# Designing a minibinder for a methyltransferase small domain-containing protein

Target sequence: MIKSDVIESISLMKPQGNRLELPSDIKFENYAQVKNALIKAGGKYKRCGFEFTSDAAEMQQRLTSGEVVNDAKKYQYFPTPTPLAKRMVEMANIRASDYCLEPSAGQGSIAAIIRKKSEKLTCIELSHENVKVLKSLGIESLHDDFLKFNCDQRFDKIVANPPFAKNQDIDHVRHMYSLLNDGGRIVTVMSKSWVFGNQKKQVNFRQWLNSTGAKIEELGSGEFKESGTNVSSMLVTIDKTA

Starting minibinder sequence: SEESRRLINLFLFGTPEQRRRFRERYFDEGGRPTPELRRFFKKYFPDFDLDDFVKAFEESLRRSQ

The two are predicted to dock like this:
């Protein structure tokens, strides 16, 4: 994760379109570490600032929220676009009586839609700032790491867009399933990296996923156009049979 | 695309028979991808390494026997 002092420095920079400008009245003692973090996130230094291929305010938010952007070529953080979030929640077939979980709630694009269908919603979010946003929307959340989360409560519907880095999407899905009631459903975005990958975790995941009878759909780059990215991903639906 | 979805579903969820038929059609006797498979993969899976797919597919055949 990015060190807290680097996060503080990045939060002081000024976004303007695709550009994140260095403050003119503050000198960063940790500039080398700040520069490294921004370059790893895909930033290019130009005249007192860093230019990105997409919205700099969004990139700043991702970095300061504690998201790991240490391989910008391979794993990019992006919010769930509203059209995709609506589609995912419809696919989950949520009823008012359903206990629902969103394990990486972010600023609540998916959670806000779930809330319209069921008030029995648990949200987990790692970012303190995002927890504040969720609370302002009337969505109670746990400030916690979903991979370390456990509880006696089981869920009927789980809708997620987990982080992709370091096969975390695999770990998230396996954990979601362990918390799912019989007859429950998971609707989640996943990376494409596990589909033909040869790491042991990826191979084991494919075998397990096959045993669940999951349904899989490719999400084209158009699905994330509003997020300013060409990330291709998978939409995975898992029904847990009794 | 429909074609990429079909291969992904065959790879992930295909029966052993379906996988053997795929191997028969798209690999030569030496286990190398045919030109047809190479063109298919370049067209529909440009972000993936064909060698990774070949290794993963052979493993899936070995485990499913």
């Amino acid at each position: 994760m990015i060190k807290s002092d680097v996060i503080e420095s990045i939060s002081l920079m000024k976004p303007q379109g695709n550009r994140l400008e260095l403050p003119s009245d503050i000198k960063f003692e940790n500039y080398a570490q700040v520069k490294n973090a921004l370059i790893k996130a895909g930033g290019k230094y130009k005249r007192c600032g860093f230019e990105f291929t997409s919205d700099a305010a969004e990139m700043q938010q991702r970095l300061t929220s504690g998201e790991v952007v240490n391989d910008a070529k391979k794993y990019q953080y992006f919010p769930t676009p509203t059209p995709l979030a609506k589609r995912m929640v419809e696919m989950a077939n949520i009823r008012a009586s359903d206990y629902c979980l969103e394990p990486s709630a972010g600023q609540g694009s998916i959670a806000a839609i779930i809330r319209k269908k069921s008030e029995k919603l648990t949200c987990i979010e790692l970012s303190h700032e995002n927890v504040k946003v969720l609370k302002s929307l009337g969505i109670e959340s746990l400030h916690d790491d979903f991979l370390k989360f456990n509880c006696d409560q089981r869920f009927d519907k789980i809708v997620a867009n987990p982080p992709f880095a370091k096969n975390q999407d695999i770990d998230h899905v396996r954990h979601m399933y362990s918390l799912l009631n019989d007859g429950g459903r998971i609707v989640t975005v996943m990376s494409k990296s596990w589909v033909f990958g040869n790491q042991k975790k990826q191979v084991n995941f494919r075998q397990w996923l096959n045993s669940t009878g999951a349904k899989i759909e490719e999400l084209g780059s158009g699905e994330f156009k509003e997020s300013g990215t060409n990330v291709s991903s998978m939409l995975v639906t898992i029904d847990k049979t009794a | 695309s429909e074609e990429s979805r079909r291969l992904i579903n065959l790879f992930l969820f295909g029966t052993p028979e379906q996988r053997r038929r795929f191997r028969e059609r798209y690999f030569d006797e030496g286990g190398r991808p045919t030109p047809e498979l190479r063109r298919f993969f370049k067209k529909y899976f440009p972000d993936f390494d064909l060698d990774d797919f070949v290794k993963a597919f052979e493993e899936s055949l070995r485990r499913s026997q």

All structures and binding effects described here are computed, and none has been tested in the laboratory.

## 1. F11N

How does F11N, in the binder's first helix, compare with the starting design, our first reference? Predicted binding is much weaker. F11 rests against the target's F196 and R206, whereas the N11 design cannot be placed reliably on the target. A small polar amide probably cannot replace a ring that covers both an aromatic neighbor and an arginine side chain.

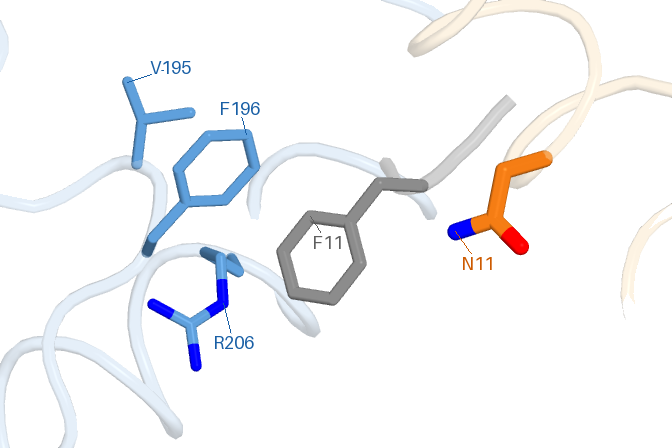
F11N is overlaid on the earlier design's pose, with the old side chain gray, the new one orange and target residues V195, F196 and R206 blue. The close-ups each come from a single predicted structure, whose polar contacts are dashed; a bond that most other predictions lack is treated as absent in the text.

## 2. D52I

What follows from D52I in the binder's fourth helix? The design underperforms badly in silico. The backbone of D52 hydrogen-bonds to the target's N198, and with isoleucine no dependable binding pose emerges. Isoleucine has the same backbone atoms, so the likely cause lies in exchanging a short, charged side chain for a branched, hydrophobic one.

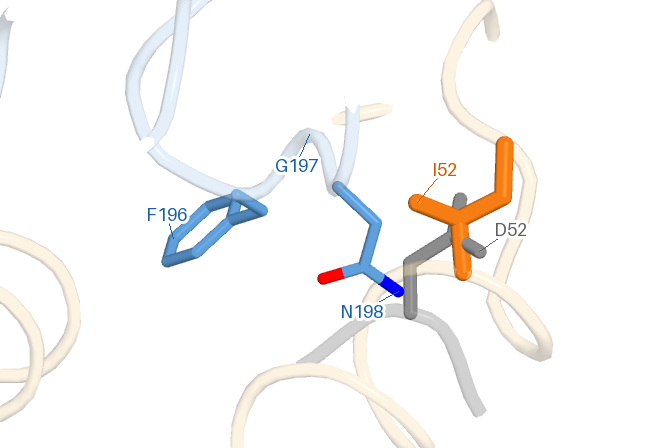
D52I is shown with target residues F196, G197 and N198.

## 3. I8P

What does I8P do in the first helix? It leaves predicted binding far weaker. I8 nestles against the target's V195 and M234, while the proline design has no clear position on the target. Proline offers less hydrophobic reach and lacks the backbone NH a helix uses, so it may disturb both the contact and the helix.

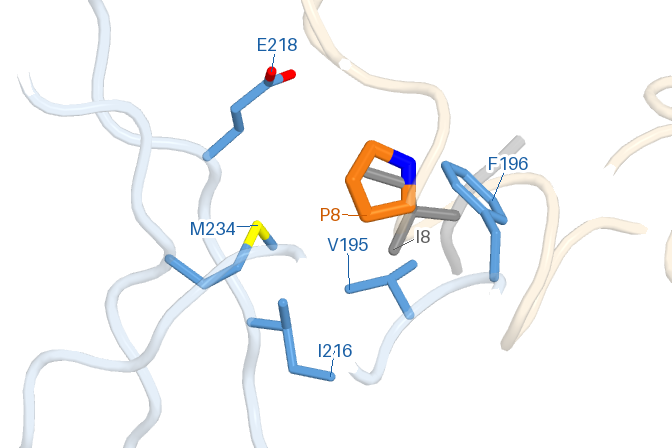
I8P appears beside target residues V195, F196, I216, E218 and M234.

## 4. R5N

How does R5N, also in the first helix, fare? It outperforms the reference by a wide margin in silico. R5 only grazes the target's I216 and E218. N5 lies against E218 and hydrogen-bonds to its backbone, while the binder's F11 gains contact with V195. A short amide seems better suited to the exposed backbone of this target strand than a long, flexible arginine. The R5N design becomes the reference.

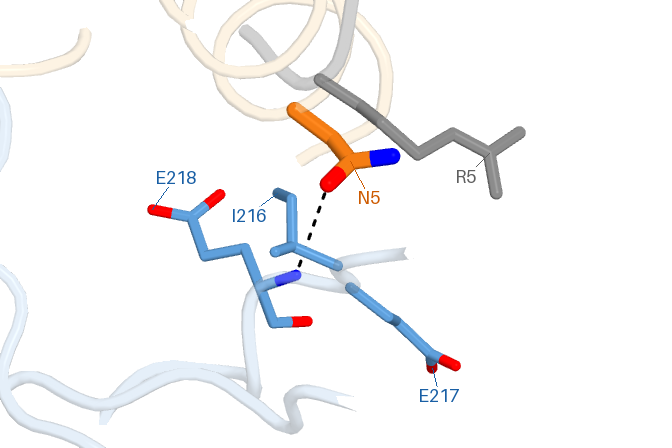
R5N is drawn with target residues I216, E217 and E218.

## 5. D52E

What happens with D52E, which keeps the negative charge? Predicted binding is much weaker than for the new reference. The backbone hydrogen bond to the target's N198 disappears, and E52 merely brushes F196, G197 and N198, although the binder's L12 gains contact with I216. Charge alone appears insufficient, and the extra methylene may shift how this helix sits.

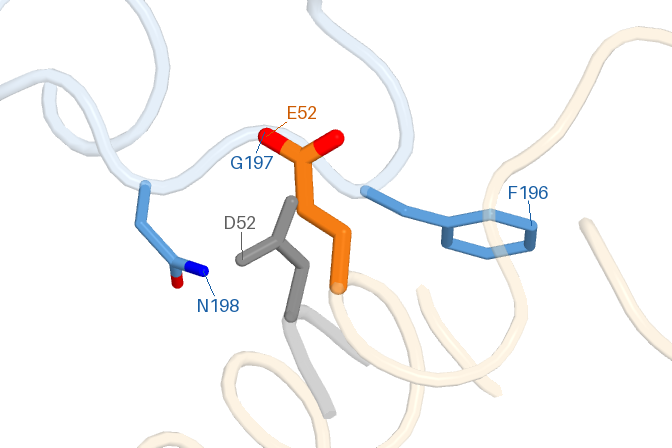
D52E is shown near target residues F196, G197 and N198.

## 6. D52N

And D52N, which keeps the shape but removes the charge? This design falls far below the reference in silico. The backbone bond to the target's N198 survives, but the binder's L7, F11 and K55 lose contact with F196, V195 and N198, respectively. Its N5, I8 and F48 gain contact with E217, E218 and S193. Taken together, the three substitutions suggest that this position needs both the length and the charge of aspartate.

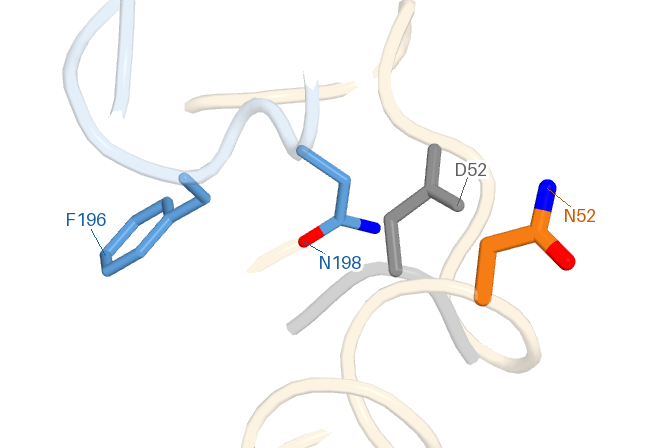
D52N appears with target residues F196 and N198.

## 7. F13Y

What is the effect of adding a hydroxyl through F13Y in the first helix? Predicted binding is weaker. F13 touches the target's L209, N210, A214 and I216. Y13 stays against N210 and A214 and hydrogen-bonds to the A214 backbone, but loses L209 and I216. The binder's N5 also fits less closely against E218. The new bond apparently does not repay the lost hydrophobic contact.

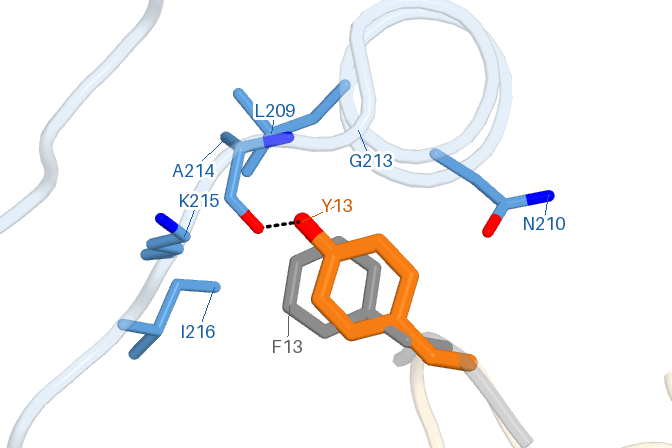
F13Y is drawn among target residues including L209, N210, A214 and I216.

## 8. L7Y

How does a larger side chain, from L7Y, do in the same helix? It underperforms heavily in silico. L7 leans on the target's F196, whereas Y7 makes no lasting contact with the target. Elsewhere, the binder's F11 loses V195, F48 loses K192 and N5 shifts its packing from E218 to E217. I8 reaches E218, and the Y44 backbone bonds to K192. This reshuffling suggests that tyrosine fits poorly here and displaces the binder.

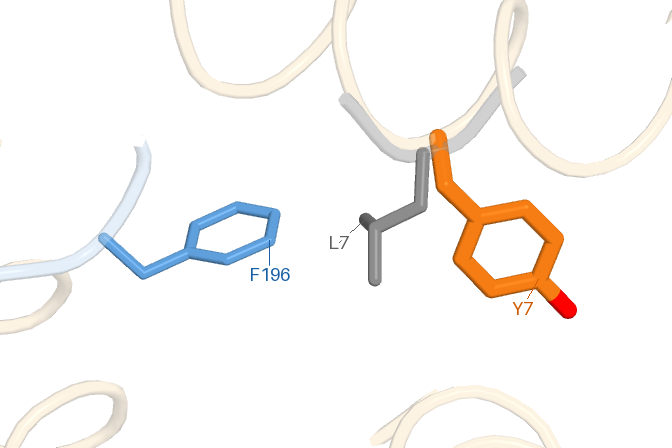
L7Y is shown beside the target's F196.

## 9. S4T

What comes of S4T, which adds a methyl group near the start of the first helix? Predicted binding becomes far weaker. S4 hydrogen-bonds to the target's E218, but T4 scarcely reaches it, and the binder's F11 loses V195. Threonine still has a hydroxyl, but its branching may keep that group from facing the glutamate.

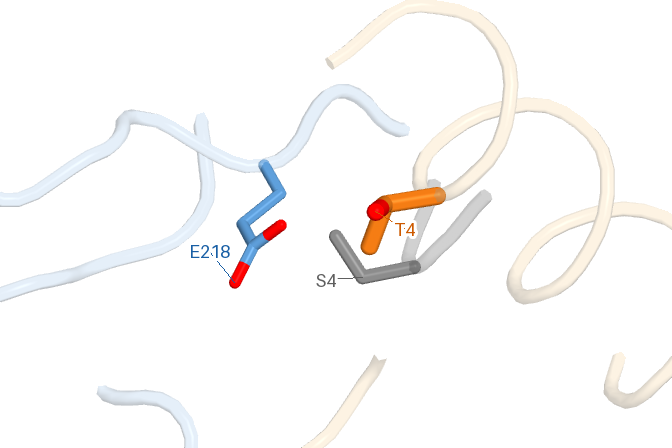
S4T appears next to the target's E218.

## 10. F48L

How does F48L, in the loop before the binder's fourth helix, compare? It underperforms the reference in silico. F48 spans the target's K192 and F196, while L48 keeps only F196. Leucine is hydrophobic too, but seems too small to cover the lysine side chain as well.

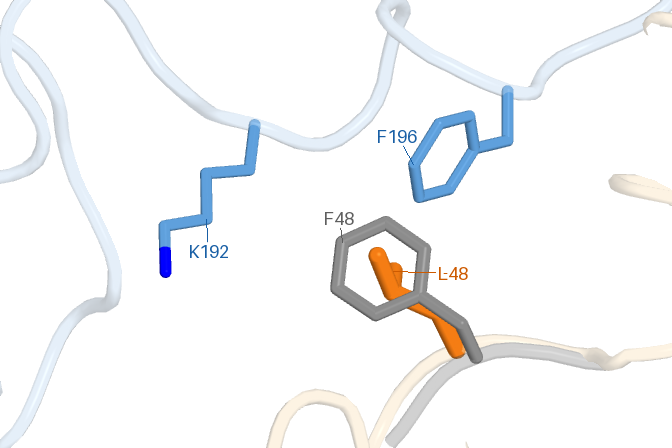
F48L is drawn with target residues K192 and F196.

## 11. N5Y

What does N5Y do at the position changed earlier? Predicted binding is about the same. The side-chain bond to the backbone of the target's E218 is gone. Instead, Y5 lies against I216 and bonds to E218 through its own backbone, and the binder's I8 also meets E218. These contacts plausibly offset the loss, so the position seems to allow different ways of gripping the strand. The reference keeps N5.

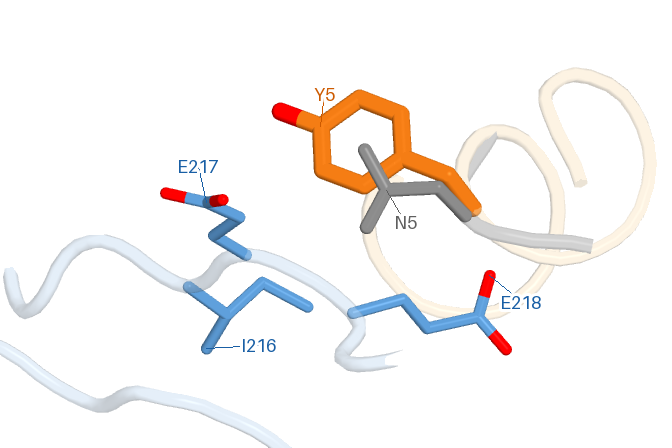
N5Y is shown with target residues I216, E217 and E218.

## 12. F41W

What results from F41W in the binder's third helix? Predicted binding is stronger. Both rings rest against the target's F196, and the broader indole may cover it more fully, though the contacts alone do not settle the cause. Elsewhere, the binder's I8 gains contact with E218, and N5 trades packing against E218 for a bond from its own backbone. S1 loses its bond to E218, and L7 leaves F196. The design with R5N+F41W becomes the reference.

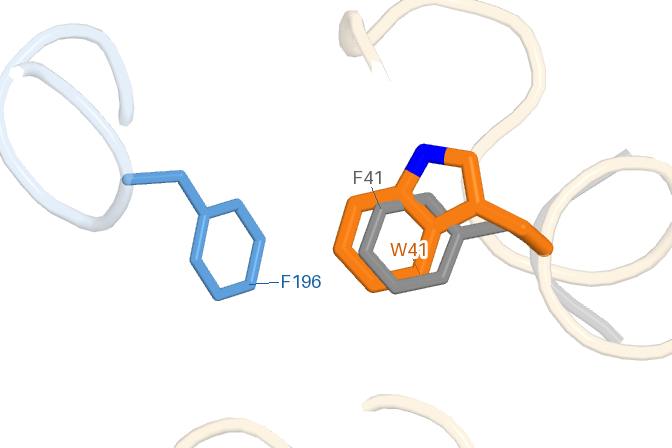
F41W appears beside the target's F196, with the old binder superimposed on the new pose.

## 13. K55P

How does K55P fare in the fourth helix? It underperforms the new reference by a large margin in silico. P55 touches the target's N198 just as K55 does, so the contacts do not explain the drop. Proline may strain the helix that presents the backbones of D52 and A56 to N198.

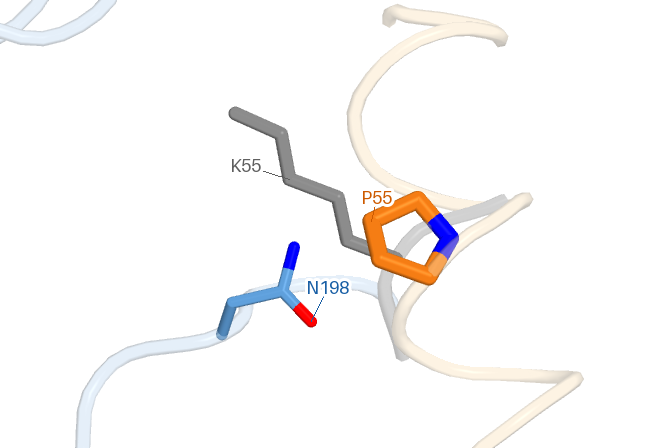
K55P is drawn next to the target's N198.

## 14. N9R

What does N9R bring to the first helix? Predicted binding is weaker. R9 keeps the contact N9 makes with the target's I216 and adds a hydrogen bond to its backbone. However, the binder's N5 loses its own backbone bond to E218, and F11 loses V195. The long side chain may gain its bond by nudging the helix away from more useful contacts.

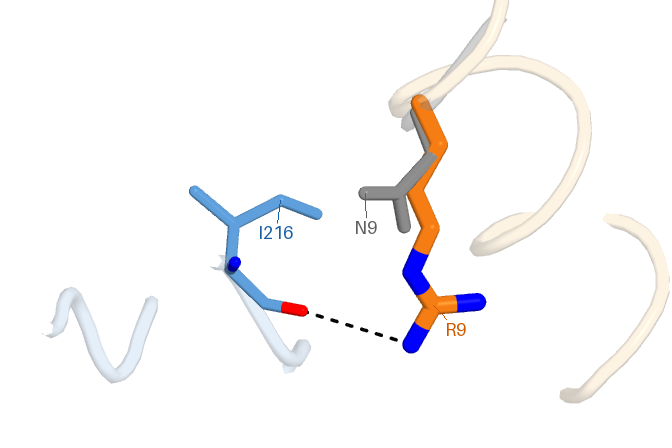
N9R is shown with the target's I216.

## 15. D47W

What happens with D47W, in the loop before the fourth helix? The design underperforms sharply in silico. D47 touches the target's K46, whereas W47 lies against K192 and F196. The binder's F48 loses K192 and gains G197, L7 regains F196, and the N5 backbone no longer bonds to E218. Tryptophan may crowd F48 out of place, while also removing a negative charge that suits the nearby lysine.

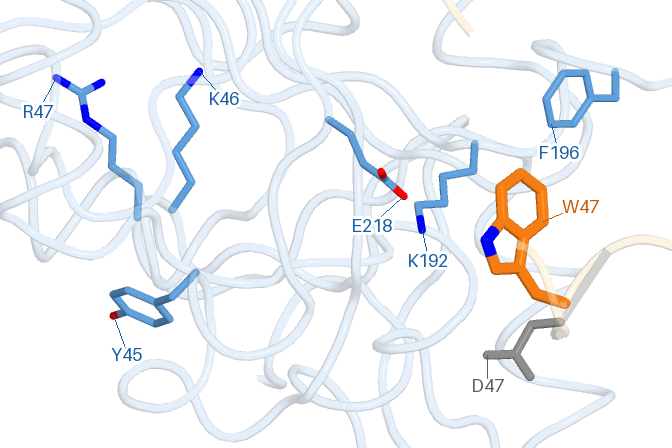
D47W appears among target residues including K46, R47, K192 and F196.

## What the target asks of a binder

The best design carries R5N+F41W. Its modeled interface is confident, and its predicted binding is much stronger than that of the starting design.

Final sequence: SEESNRLINLFLFGTPEQRRRFRERYFDEGGRPTPELRRFWKKYFPDFDLDDFVKAFEESLRRSQ

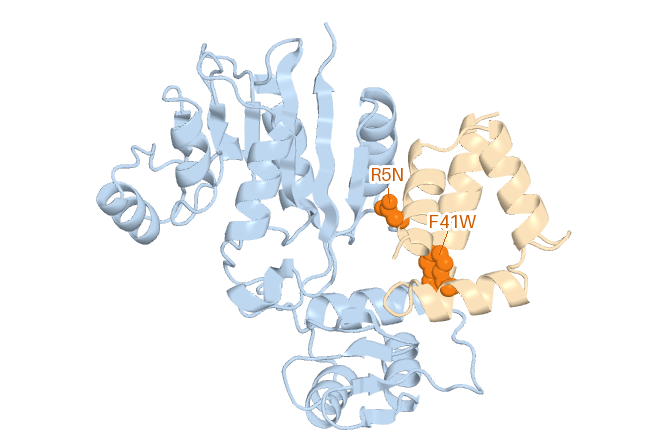
The final complex shows the target in pale blue, the binder in pale orange and the side chains changed by R5N+F41W as orange spheres.

The predictions favor a hydrophobic center built around the target's F196, which is met by the binder's F11, W41, F45, F48 and F53. Tryptophan is preferred at 41 and phenylalanine at 11 and 48, while position 7 does better with leucine than tyrosine. The first helix extends this surface: I8 covers the target's V195 and M234, L12 meets W194 and R206, and F13 lies against A214 and I216.

Around that center, the models favor precisely fitted polar residues. The target's E218 suits serine at binder position 4 and asparagine at 5, where tyrosine does about as well. Aspartate is preferred at 47, beside the target's K46, and at 52. In the final model, the binder's D49 and D52 both form salt bridges with the target's K35, which may explain why position 52 is so selective. The backbones of D52 and A56 hold the target's N198.

The predictions argue against proline in the contacting helices, smaller replacements for the central rings and bulk at 47. They also discourage seemingly mild swaps at 4 and 52, and new hydrogen bonds at 9 or 13 that come at the expense of existing contacts.